Q: The target is a bacterial gamma-glutamylcyclotransferase AIG2-like domain-containing protein: MYYFAYGSNLNQKQMKERCPDGKPLFTTVLPNYKLVFAGWSRQWRGGVASIKSLRGDRVRGAIYEVTESCLQRLDRYESGYSRLNVTVFGEDDEPIEAITYVKDGKLEDAAPSKDYLAVIQQGLRDWRLF

The starting antibody Fv has heavy (HC) and light (LC) chains, each numbered sequentially: VH: QVQLQESGPGLVKPSETLSLTCTVSGFSVSDHNWHWVRQAPGKGLEWLGVILKSGSTKYNTPFTSRLTISVDTSKNQFSLKLSSVTAADTAVYYCAYLRTSDDQHWGQGTLVTVSS VL: EIVLTQSPDFQSVTPKEKVTITCRASQSVYDILHWYQQKPDQSPKLLIKHASTLLSGIPSRFSGSGSGTDFTLTINSLEAEDAATYYCQQRYSYPVTFGQGTKLEIK

A: Every structure and outcome here comes from computation, with no experimental measurement behind it.

Q: The first variant changes HC threonine 100 to histidine and LC tyrosine 92 to glutamine. The threonine hydrogen-bonds to target Asp93, and the tyrosine rests against target Phe89. What happens?

A: It scores above the start and becomes the baseline. HC His100 makes a backbone hydrogen bond to target Asp93, and LC Gln92 hydrogen-bonds to target Thr87. Elsewhere, hydrogen bonds form to target Glu94 and Asn32, perhaps outweighing a lost salt bridge to target Glu91.

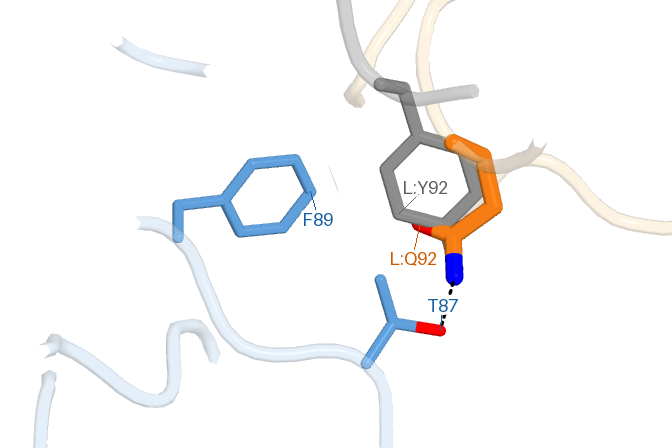
LC tyrosine 92 to glutamine near target Thr87 and Phe89, with the old side chain gray, the new one orange and target residues blue. Here and below, any dashes link polar atoms that lie close in one sampled model; only those that persist from model to model count as bonds in the text.

Q: What about HC asparagine 33 to alanine with HC tyrosine 97 to methionine? The asparagine touches target Asp92 and Glu94; the tyrosine has no consistent contact.

A: This scores above the baseline, and both substitutions carry forward. HC Ala33 makes a backbone hydrogen bond to target Asp92, which HC Met97 only grazes. That aspartate also gains a hydrogen bond from HC His32 and a salt bridge from HC Arg99. Smaller side chains may let the loops settle around it.

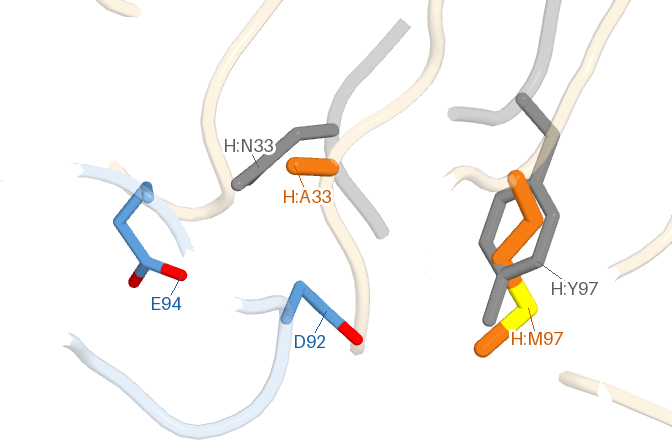
HC asparagine 33 to alanine and tyrosine 97 to methionine, with target Asp92 and Glu94.

Q: Suppose only HC alanine 33, sitting against target Asp92, returns to asparagine?

A: The variant scores far below the baseline, so alanine itself matters here. The asparagine keeps the backbone bond and adds a hydrogen bond to target Glu94, so the contacts don't explain the drop. Space may be tight.

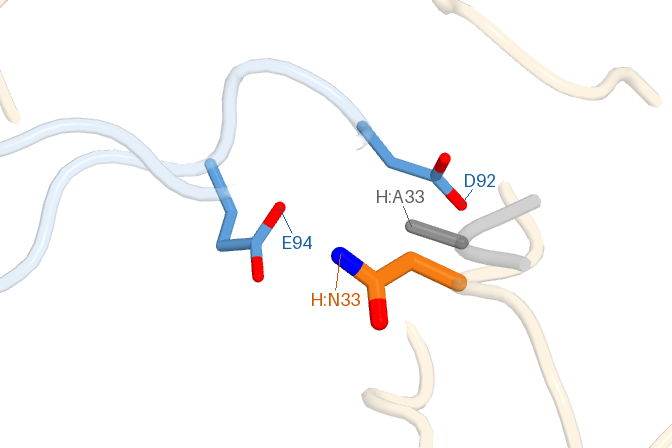
HC alanine 33 to asparagine, with target Asp92 and Glu94.

Q: Next come HC arginine 99 to asparagine and HC serine 101 to glutamate. The arginine forms a salt bridge with target Asp92, and the serine skims target Asp93.

A: Together they score far below the baseline. HC Asn99 touches target Asp93, HC Glu101 finds no lasting partner, and HC His100 loses its hold on that aspartate. Removing a positive charge while adding a negative one probably suits this acidic patch poorly.

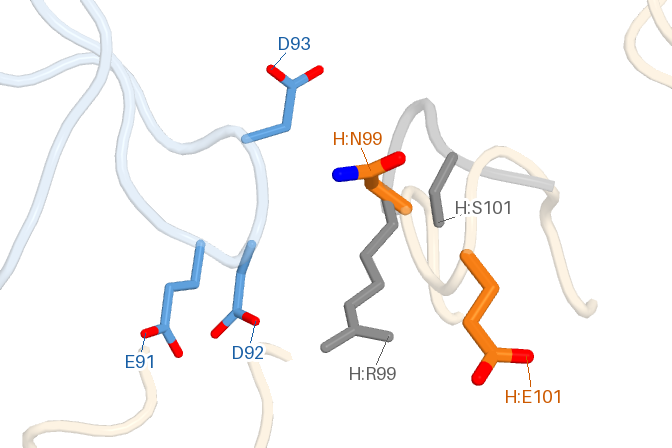
HC arginine 99 to asparagine and serine 101 to glutamate, with target Glu91, Asp92 and Asp93.

Q: And HC leucine 98 to asparagine with LC tyrosine 94 to methionine? The leucine brushes target Asp92 and Asp93, while the tyrosine lies against target Pro95.

A: That pair scores far below the baseline. HC Asn98 remains marginal, and LC Met94 touches target Pro95 and Glu97, but the antibody shifts and HC His100 loses its backbone bond. Either the leucine's loop support or the tyrosine's ring could be what is missing.

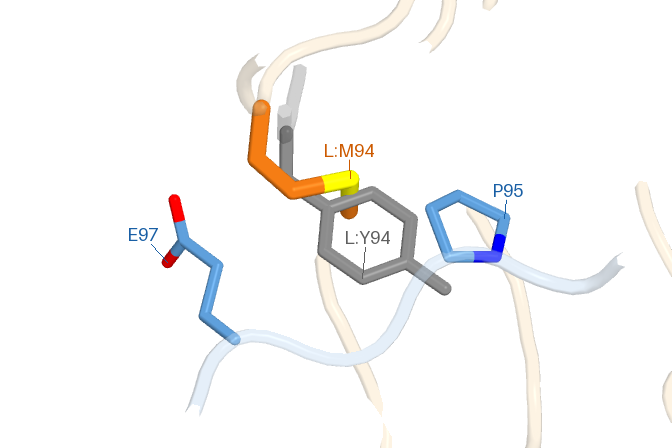
LC tyrosine 94 to methionine in an overlay, with target Pro95 and Glu97.

Q: Another variant takes LC arginine 91 to histidine and LC tyrosine 94 to lysine. The arginine hydrogen-bonds to the backbone of target Asp92 and touches target Asp93; the tyrosine meets target Pro95.

A: It scores far below the baseline. The antibody cannot be placed reliably, so there are no new contacts to explain why.

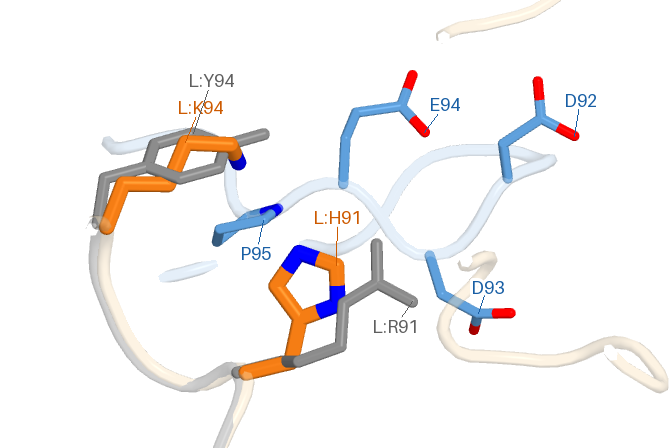
LC arginine 91 to histidine and tyrosine 94 to lysine, overlaid on the baseline pose beside target Asp92 through Pro95.

Q: How about HC alanine 33 to aspartate and HC histidine 100 to tyrosine? The old residues make backbone bonds to target Asp92 and Asp93, respectively.

A: The result scores below the baseline. Both bonds survive, but HC Asp33 puts a negative charge near target Asp92 and Glu94. Repulsion is a plausible cause, though the tyrosine may contribute.

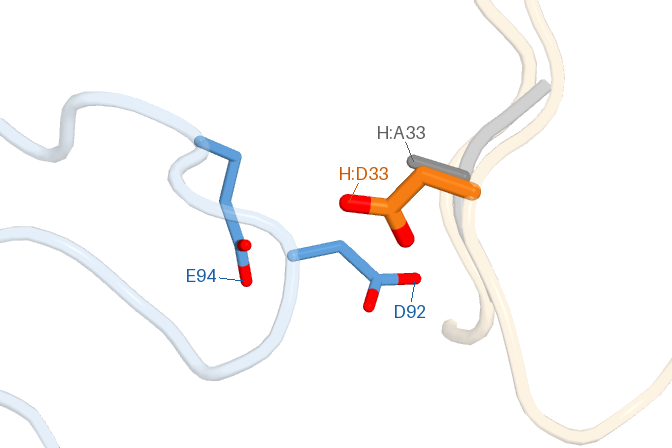
HC alanine 33 to aspartate, with target Asp92 and Glu94.

Q: What of LC tyrosine 94 to tryptophan alone, at the contact with target Pro95?

A: Tryptophan scores above the baseline and is kept. It touches target Glu94 and Pro95 and hydrogen-bonds to the proline's backbone. Its broad ring system, carrying a hydrogen-bond donor, seems to suit this strand.

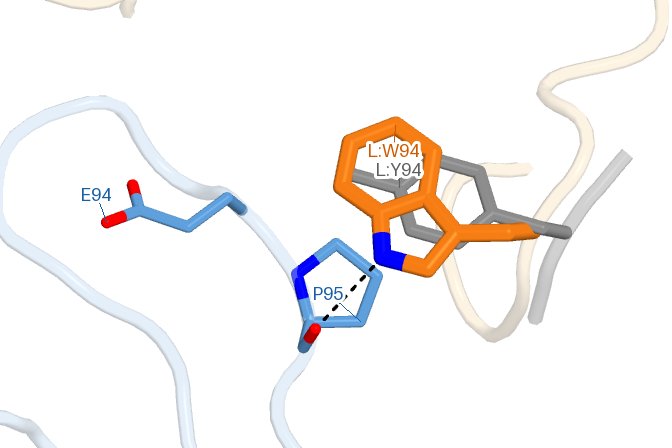
LC tyrosine 94 to tryptophan, with target Glu94 and Pro95.

Q: Now take HC leucine 52 to glutamine and LC glutamine 92 to tyrosine. The leucine leans on target Glu94, and LC Gln92 hydrogen-bonds to target Thr87.

A: This variant scores far below the baseline. HC Gln52 scarcely reaches the glutamate, and LC Tyr92 touches the threonine without the hydrogen bond. Either loss could be responsible.

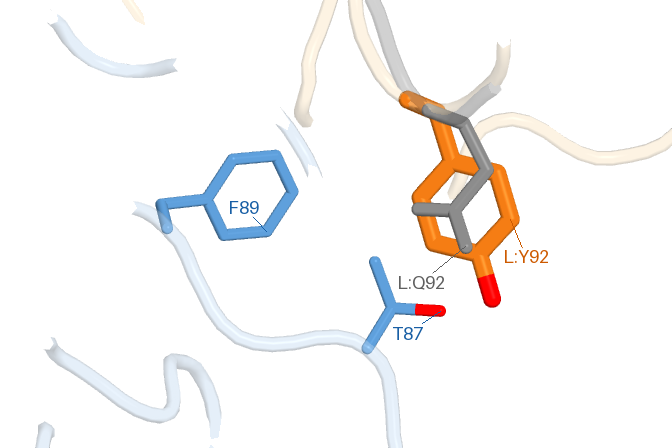
LC glutamine 92 to tyrosine, with target Thr87 and Phe89.

Q: What follows from HC histidine 100 to serine with LC aspartate 31 to threonine? The histidine has packing and a backbone bond with target Asp93; the aspartate hydrogen-bonds to target Asn32.

A: The combination scores above the baseline and replaces it. Both hydrogen bonds persist, LC Thr31 meets target Arg55, and HC Arg99 regains its salt bridge to target Glu91, although packing on target Asp93 and Glu94 thins. Shedding negative charge may help, but neither substitution is seen alone.

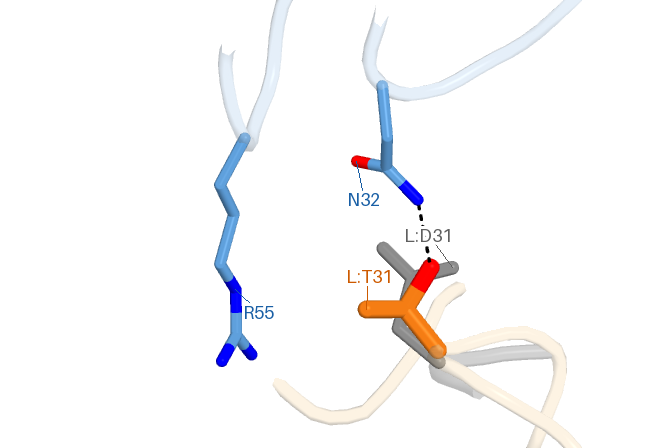
LC aspartate 31 to threonine, with target Asn32 and Arg55.

Q: Consider HC alanine 33 to phenylalanine and HC leucine 98 to proline. The alanine nestles against target Asp92, and the leucine grazes target Asp92 and Asp93.

A: They score far below the baseline, with no dependable placement on the target. The ring might crowd the site, or proline might distort the loop.

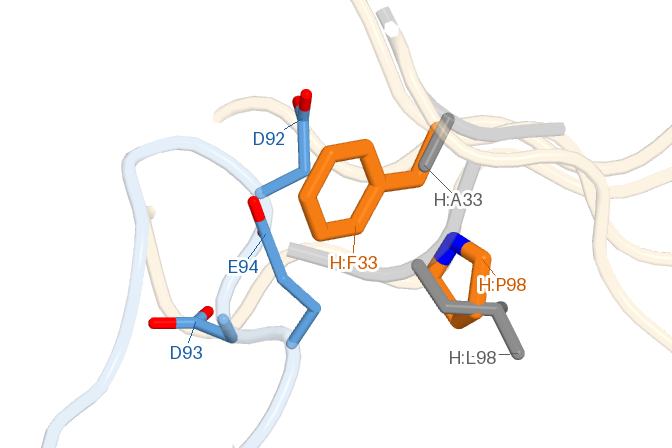
HC alanine 33 to phenylalanine and leucine 98 to proline, overlaid on the baseline pose beside target Asp92, Asp93 and Glu94.

Q: And HC leucine 52 to phenylalanine with HC serine 101 to threonine? The leucine now only brushes target Glu94, and the serine has no stable contact.

A: The variant scores far below the baseline. HC Phe52 rests on the glutamate and HC Thr101 stays unengaged, which leaves the decline unexplained.

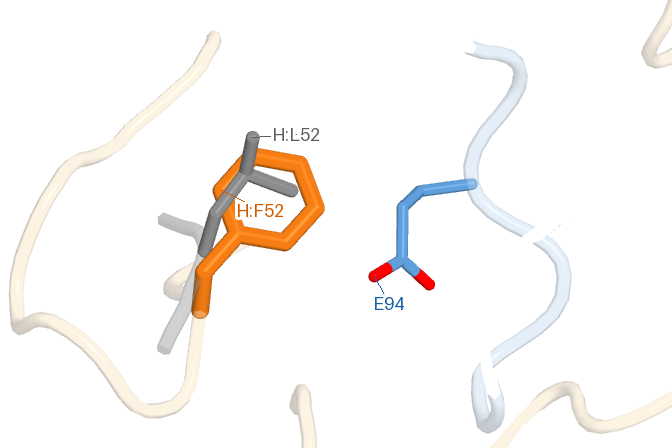
HC leucine 52 to phenylalanine, with target Glu94.

Q: What if that same HC serine 101 to threonine accompanies LC arginine 91 to glutamine? The arginine hydrogen-bonds to the backbone of target Asp92.

A: This scores about level with the baseline, which stays. LC Gln91 bonds to the backbone of target Asp93 instead, and HC Thr101 still lacks a partner. The threonine looks tolerated, making phenylalanine the likelier problem in the previous variant.

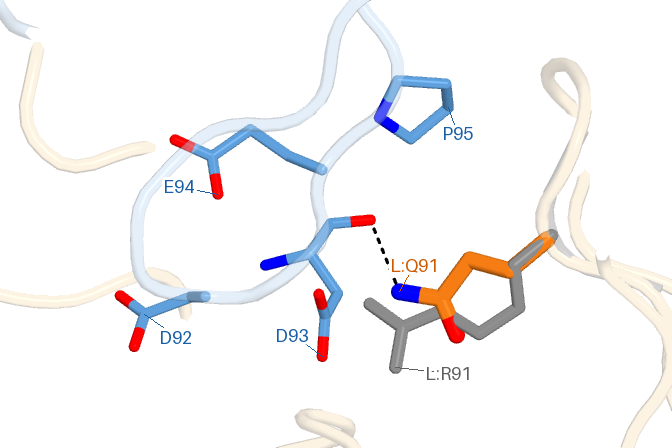
LC arginine 91 to glutamine, with target Asp92 through Pro95.

Q: How do HC leucine 52 to histidine and LC isoleucine 32 to leucine fare? HC Leu52 skims target Glu94, and the isoleucine sits against target Phe89.

A: They score far below the baseline, and no trustworthy pose emerges. Every replacement of HC Leu52 accompanies a large drop, suggesting that its shape matters, though each comes with another substitution.

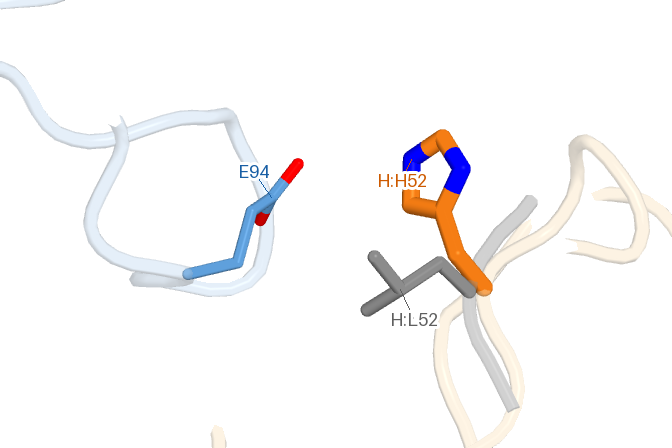
HC leucine 52 to histidine, overlaid on the baseline pose beside target Glu94.

Q: Which design ranks highest overall?

A: The one carrying HC Ala33, Met97 and Ser100 with LC Thr31, Gln92 and Trp94. It scores far above the start, and its predicted interface is confident: VH: QVQLQESGPGLVKPSETLSLTCTVSGFSVSDHAWHWVRQAPGKGLEWLGVILKSGSTKYNTPFTSRLTISVDTSKNQFSLKLSSVTAADTAVYYCAMLRSSDDQHWGQGTLVTVSS VL: EIVLTQSPDFQSVTPKEKVTITCRASQSVYTILHWYQQKPDQSPKLLIKHASTLLSGIPSRFSGSGSGTDFTLTINSLEAEDAATYYCQQRQSWPVTFGQGTKLEIK

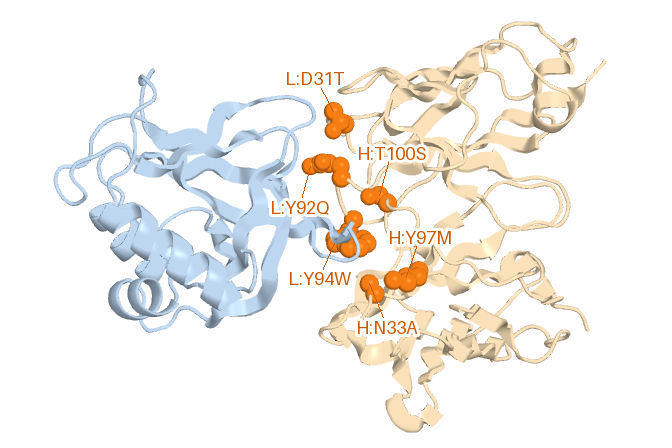
The whole final complex, with the target pale blue, the binder pale orange and side chains that differ from the start as orange spheres.

Q: What does this target want from a binder?

A: The predictions favor positive charge and backbone hydrogen bonds around the target's acidic stretch. HC Arg99 pairs with target Glu91 and Asp92, and HC Lys53 with Glu91. HC His32, a small HC Ala33 and LC Arg91 hydrogen-bond to target Asp92, while HC Ser100 makes a backbone bond to target Asp93.

Around that core, they favor a broad aromatic, LC Trp94, on target Pro95 and a hydrophobic LC Ile32 on target Phe89. Neutral polar LC Gln92 and Thr31 suit target Thr87 and Asn32, respectively.

They disfavor larger residues at HC 33 and, on evidence from paired substitutions, added negative charge near the acidic stretch or replacement of HC Leu52, Leu98 or Arg99.